# A nanobody against a mycothiol-dependent maleylpyruvate isomerase metal-binding domain protein

The starting design is a 122-residue nanobody that sits against a largely helical face of the target, a mycothiol-dependent maleylpyruvate isomerase metal-binding domain-containing protein. All structures and binding effects here are computed rather than measured, so they may be mistaken.

Target: MTTVSVEDLARACKSVGDLLAEVRPEQWKAPTPCTEWNVREVVAHLVGMDLVFAAMIEGGPMPERGVDRLGDDPVGAYRSSSAALLAAFSGPGVLERSYRGPLGSATGAERLQIRLYDLLAHGWDLAQATQVPARLPEDVAERALAFAQAQLSSQSRTGRFAEPRPVEETAPAIDRLAGFLGRPVPPQL

Starting nanobody: QVQLQESGGGLVQAGGSLRLSCAVSGSTEPAKYMGWYRQAPGKQREFVASITSGGGTRYRDSVKGRFTISRDNAKNTVYLQMNSLKPEDTAVYYCNAVFWSDSTEPPMKIYWGQGTQVTVSS

In silico complex, binder last:
Amino acid sequence: MTTVSVEDLARACKSVGDLLAEVRPEQWKAPTPCTEWNVREVVAHLVGMDLVFAAMIEGGPMPERGVDRLGDDPVGAYRSSSAALLAAFSGPGVLERSYRGPLGSATGAERLQIRLYDLLAHGWDLAQATQVPARLPEDVAERALAFAQAQLSSQSRTGRFAEPRPVEETAPAIDRLAGFLGRPVPPQL
Amino acid sequence: QVQLQESGGGLVQAGGSLRLSCAVSGSTEPAKYMGWYRQAPGKQREFVASITSGGGTRYRDSVKGRFTISRDNAKNTVYLQMNSLKPEDTAVYYCNAVFWSDSTEPPMKIYWGQGTQVTVSS
């Protein structure tokens, strides 16, 4: 597996947070490539998953379902949840320790990689929906893609991700990741 | 340079109380996240409680209802009020804080204190 670091997670979180700070008020209800969710709903999902992963690592209670965590300040909510996520993974020995999840045990490093490729995929969704450049780190996207390819080749994608869609091999790593996770990536000319 | 200083630890009888403090110096902005962790001898460091800049709190199940985290932005300090202490709460308690960086490298900064000992006798 490609080596993962808490710094990679921090860089991805920062890029998404900076994107969200540029979203205009009228764009929060815009549709996204996640056909189930508009912009606000994608962000609500990101905030919820940050807290789910933090609780998994730290042993606290899982977040309650159906709670609006965005309120009147979705950007502030995301920045707070991503800081909590980062703090959870920054603890000593976390990346090497095994953690139980719904599909069995995985190391903290594997959990970080799962969070990372999901975060980057949703960063791509938000960038498409808002036309704000996400500035997602390409080196981090390459590592996330490699991990996702290894993980999802050995497990069913049913109910988690649509089938991979073709993307030009010369495309940016973030676009190749989005296509691998089932997003309709526009062709380049 | 951001520094974190814990204080308020000590020896206490089971059922007693302590209040830990973690003072932040060297920052002009409040931390997005401040947390308390603990480590007993021979055990891994574990989460205890956290508070975000928006005031949201989280607690480890074993301390919920006994411990309360709070912050005083004027003093740039986070507190952990520990009531109904048990011998199993004996540990070194650490605070941490996460800040957003204006720089692209590192994108966010995490700081840890040096710890304060809490000992609960039976």

Numbering is sequential along each chain, with no antibody scheme applied. The binder's Y33, T52 and V98 lie along the target helix carrying S80, A83, A84 and A87, while CDR3 reaches across to A10, R11 and K14 on another helix. The binder's Y37, F47 and R58 gather around the target's E58.

Each candidate is built on the best design so far, called the reference, and compared with it. Mutations always refer to the binder.

## The CDRs along the target helices

With Y33Q+Y59E, the binder is predicted to bind much less readily. In CDR1, Y33 covers the target's A83, A84 and A87, whereas Y59 in CDR2 only grazes G60 and P61. The candidate has no reliable placement, so its contacts are unknown, but glutamine is plausibly a poor cover for exposed methyl groups.

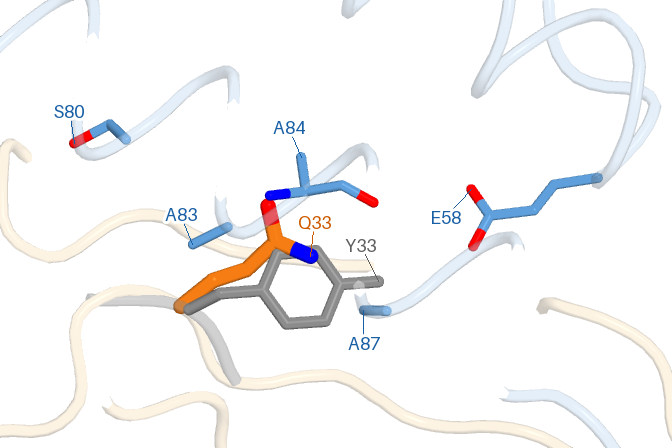
Y33Q laid onto the earlier pose near target A83, A84 and A87, with the old side chain gray, the new one orange and target residues blue. Here and below, any dashes link polar atoms that lie close in one sampled model; the discussion ignores those that don't recur across predictions.

In this binder, S53W+V98I sharply reduces predicted binding. S53 in CDR2 brushes the target's S80, and V98 in CDR3 rests against A83 and A87. Both replacements add bulk, which may crowd the helix, though the model is too uncertain to show it.

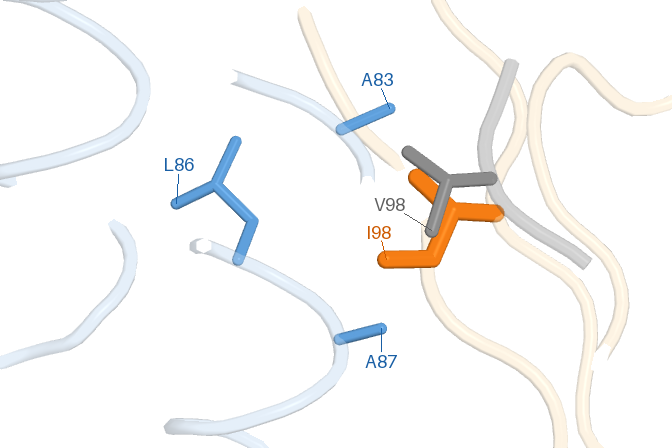
V98I beside target A83, L86 and A87.

For R58V+S101R, the predicted call is much weaker binding. Valine cannot keep the salt bridge from CDR2's R58 to the target's E58. In CDR3, arginine adds positive charge where serine skims the target's K14. Either could hurt, and no dependable pose emerges.

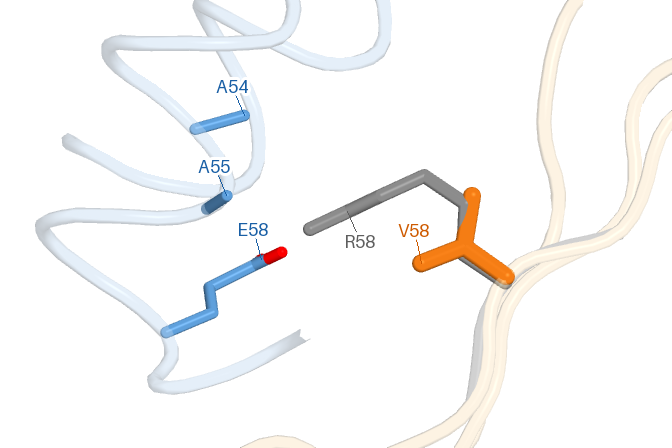
R58V laid onto the earlier pose near target A54, A55 and E58.

With G54N+M108F, the binder is expected to bind much more readily. In CDR3, M108 meets only the target's L86, but phenylalanine also reaches V6 and A10, spanning a nonpolar patch between helices. N54 in CDR2 makes only light contact with R69, A77 and S80. Elsewhere, the binder's W100 gains the target's C13 and S82, R58 gains A54, and I110 eases off L86.

The ring looks like the larger contributor, although neither mutation is tested alone. This candidate becomes the reference.

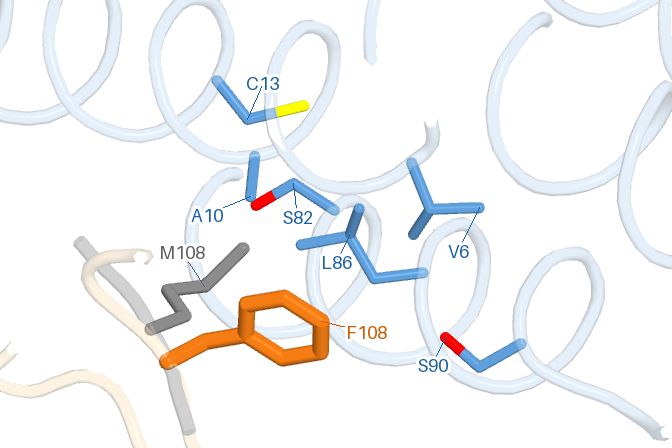
M108F among target V6, A10 and L86.

## Around the target's S80 and the alanine patch

T52N+S53L greatly lowers modelled binding. N52 still lies against the target's S80, but leucine lacks the hydroxyl of S53, which hydrogen-bonds to S80 in this reference. The binder's R58 also loses A54, W100 loosens against R79, and D102 approaches the like-charged D18. The damage may therefore extend beyond CDR2.

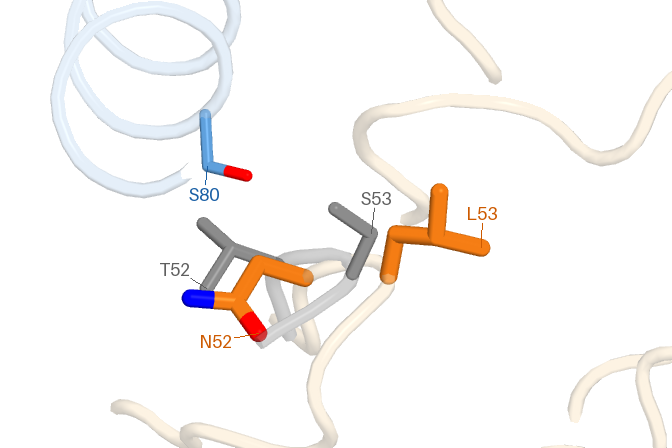
T52N and S53L next to target S80.

Next is Y33H+P107N, and the prediction is a large drop in binding. Histidine keeps the target's A83 and A84 but misses A87. In CDR3, P107 nestles against A10, R11 and K14, while asparagine retains only K14. Both positions cover less surface, and losing proline may also loosen the loop.

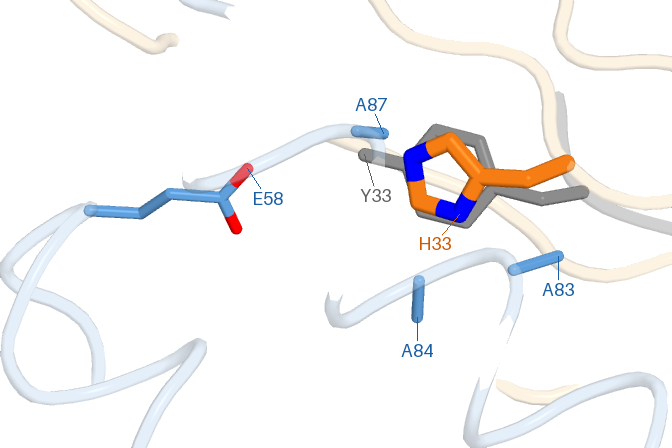
Y33H near target A83, A84 and A87.

With N54F+P107Y, the binder is computed to bind far less readily. F54 gains real contact with the target's L70, D73, G76 and A77, but Y107 keeps only K14 of proline's partners. The new CDR2 contacts may simply not make up for the CDR3 loss.

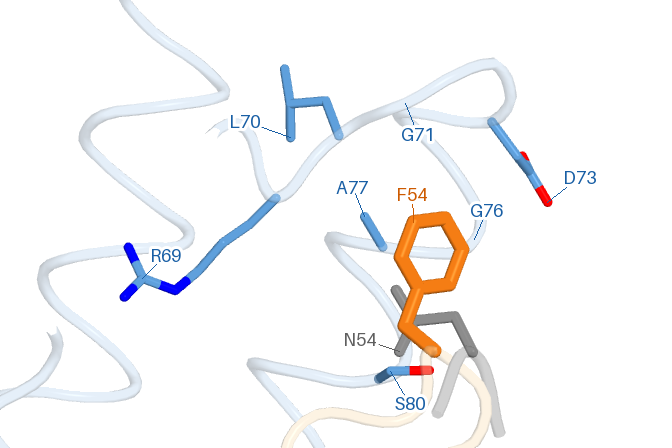
N54F beside target L70, D73, G76 and A77.

## The target's E58 and the CDR3 contacts

In this binder, R58Q+W100F cuts predicted binding heavily. Glutamine removes the charge that pairs with the target's E58. W100 in CDR3 lies among C13, K14, R79, S82 and L86 and hydrogen-bonds to the R79 backbone, and phenylalanine has no side-chain donor. Without a trustworthy pose, the blame cannot be divided.

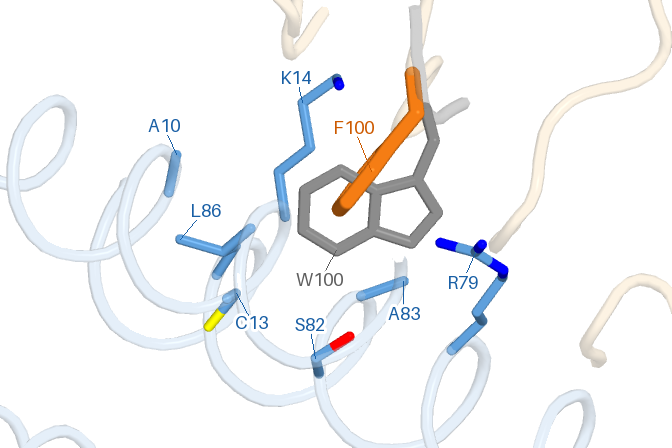
W100F among target C13, K14, R79, S82 and L86.

For R58Q+I110V, the forecast is much poorer binding. Q58 makes no lasting target contact, giving up both A54 and the E58 salt bridge. In CDR3, I110 only skims A87 and S90, and valine still skims S90. Since little changes there, losing arginine is the likelier cause.

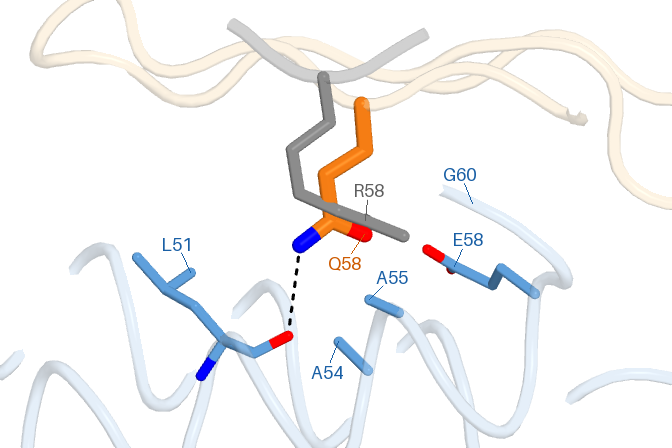
R58Q near target A54 and E58.

With S53E+F108L, the binder is predicted to engage much less readily. Glutamate replaces the serine that hydrogen-bonds to the target's S80, and leucine replaces the ring spanning V6, A10 and L86. A smaller side chain may underfill that patch, but the complex cannot be modelled with confidence.

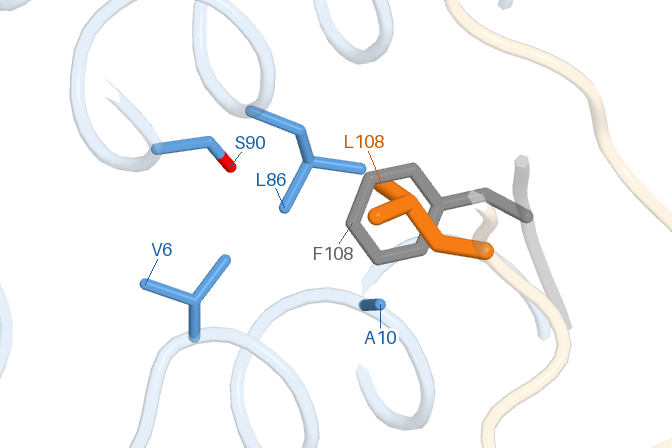
F108L near target V6, A10 and L86.

## CDR1 and its neighbors

Y33V+E105K reduces expected binding. Valine reaches only A83 of the target's alanine patch. E105 in CDR3 is just brushing R11 in this reference, and lysine, sharing R11's charge, finds no stable partner. The binder's Y37 and S53 lose their hydrogen bonds and V98 leaves A83, which added contacts from Q44 and R58 apparently do not offset.

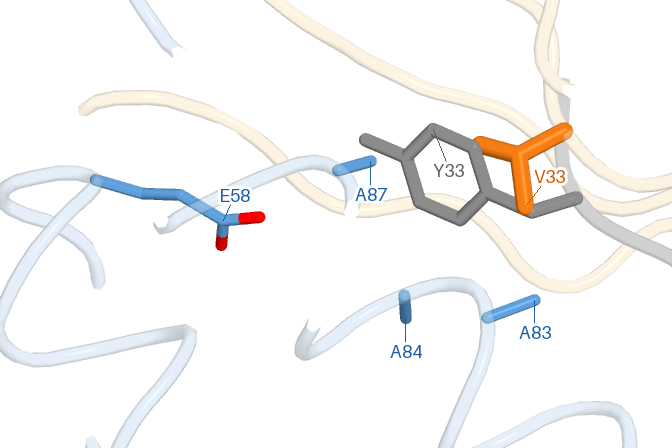
Y33V near target A83, A84 and A87.

For Y33T+S53D, the computed verdict is weaker binding. Threonine only grazes the target's A83 and A84, and aspartate drops the hydrogen bond to S80. The binder's Y37 loses its bond to E58 and W100 lets go of R79, despite gains at Q44, R60 and I110. Small residues at position 33 seem to leave the alanines poorly covered.

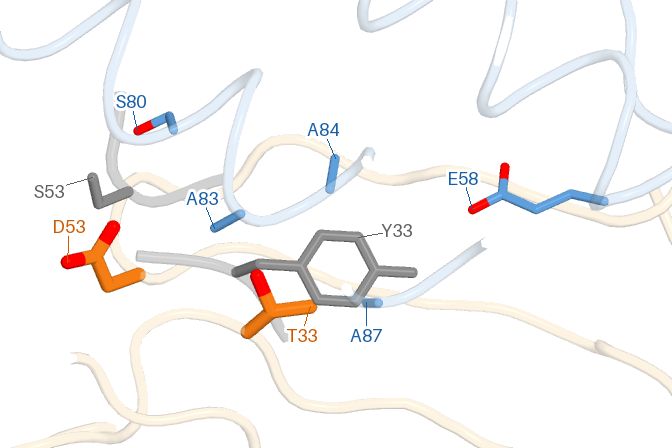
Y33T and S53D near target S80, A83, A84 and A87.

With N54R+V98I, the binder is expected to bind far less readily. R54 forms a salt bridge with the target's D73 and leans on G76 and A77, while I98 adds A87 to valine's contact with A83. Yet Y37 loses its hydrogen bond to E58, and W100 loosens against R79. The local contacts do not explain the drop, though the extra bulk may shift the binder.

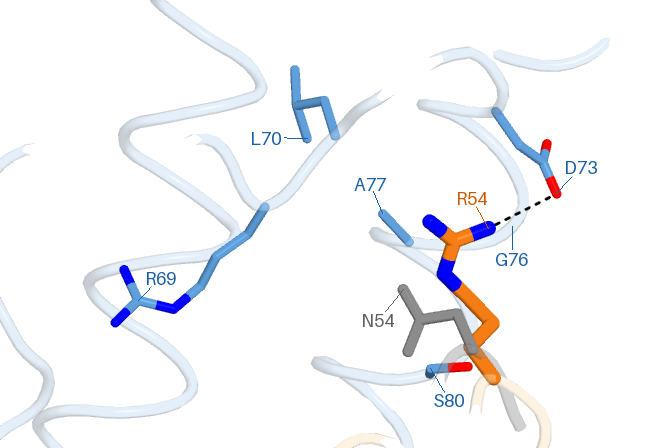
N54R beside target D73, G76 and A77.

## CDR3 against the target's N-terminal helix

In this binder, N54S+P107Y strongly lowers predicted affinity. Serine keeps only a faint contact with the target's S80. Y107 touches R11 and K14 and makes a backbone hydrogen bond to E7, but loses A10. Proline's compact, rigid fit may matter more than that added bond.

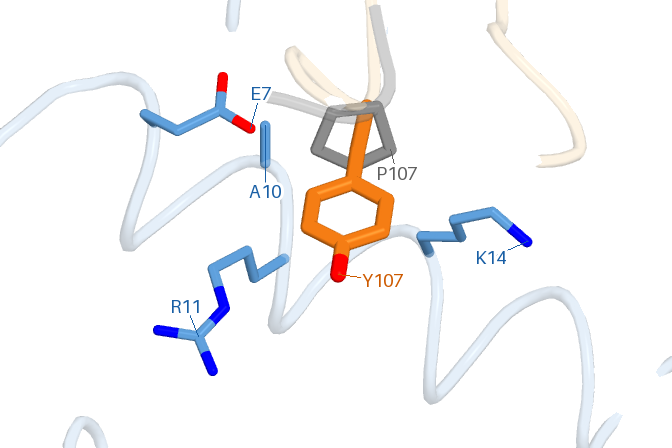
P107Y beside target E7, A10, R11 and K14.

Y59L+P107E comes with a prediction of much weaker binding. Leucine grazes the target's G60 and P61 just as tyrosine does. Glutamate might seem suited to R11 and K14, but it forms no salt bridge and keeps only K14. Every replacement for P107 loses A10, suggesting that shape counts for more than charge here.

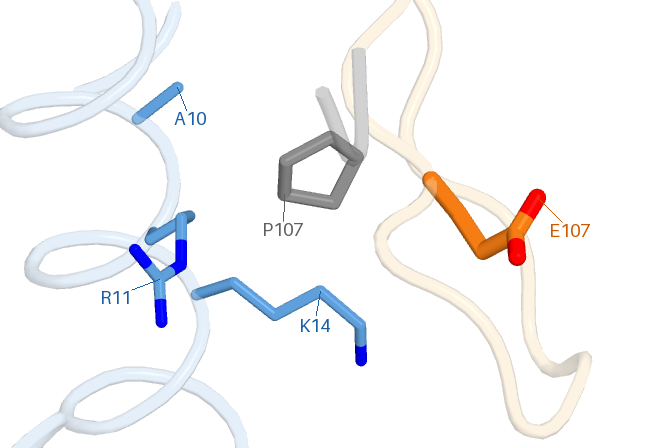
P107E near target A10, R11 and K14.

## Around the target's R79

With K32D+W100L, the binder is predicted to bind much more readily. K32 in CDR1 lies against the target's R79, positive beside positive, and aspartate turns that into a salt bridge. L100 gives up tryptophan's reach to C13, K14, S82 and L86, but sits against R79 and A83 with a backbone hydrogen bond to R79. The bond to S80 passes from S53 to N54, and the framework's Q44 and D61 gain contact with the target's R97 and P61.

Charge reversal is an appealing explanation, but its share cannot be separated from leucine's. This candidate becomes the reference.

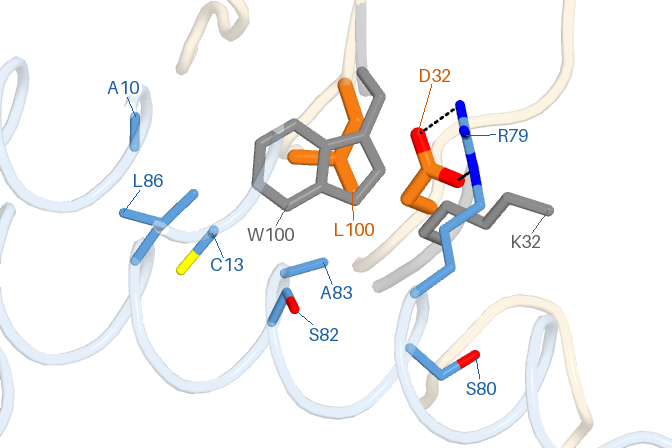
W100L and K32D around target R79 and A83.

D32F+N54E greatly reduces modelled binding. Phenylalanine cannot form the salt bridge with the target's R79, and glutamate replaces the asparagine bonded to S80. Losing these neighboring polar links could explain the result, although no credible pose is available to check.

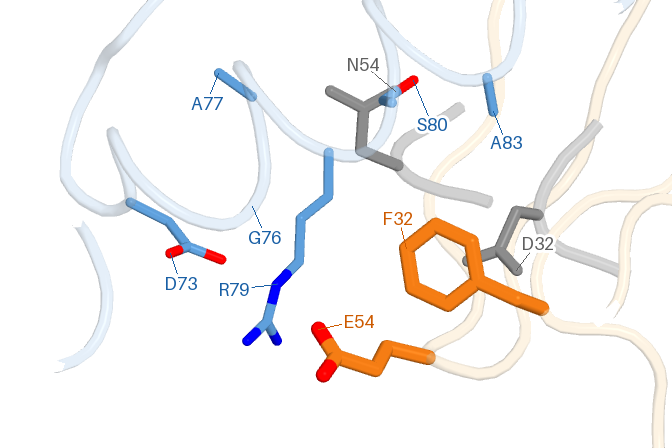
D32F and N54E near target R79 and S80.

## What this target wants

The best design carries K32D+G54N+W100L+M108F. It has a confidently modelled interface and is predicted to bind far better than the start.

Final nanobody: QVQLQESGGGLVQAGGSLRLSCAVSGSTEPADYMGWYRQAPGKQREFVASITSNGGTRYRDSVKGRFTISRDNAKNTVYLQMNSLKPEDTAVYYCNAVFLSDSTEPPFKIYWGQGTQVTVSS

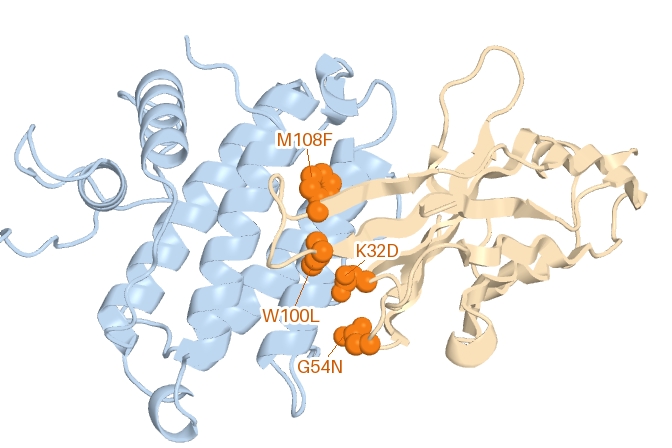
The final complex, with the target pale blue, the binder pale orange and side chains that differ from the start as orange spheres.

The predictions favor nonpolar cover for the target's helices: the binder's Y33 over A83, A84 and A87, V98 and L100 alongside, and an aromatic ring at 108 across V6, A10 and L86. They also favor proline at 107, fitted against A10, R11 and K14.

Around that core, they favor matched polar partners. The binder needs an acid at 32 for the target's R79, arginine at 58 with Y37 for E58, and a small hydrogen-bonding residue at 53 or 54 for S80. E105 also pairs with R11 in the final model.

The predictions argue against shrinking Y33, neutralizing R58, replacing P107, or putting bulky or charged residues at 53 and 54, even when these add contacts. Because all mutations come in pairs, each single-position preference remains an inference.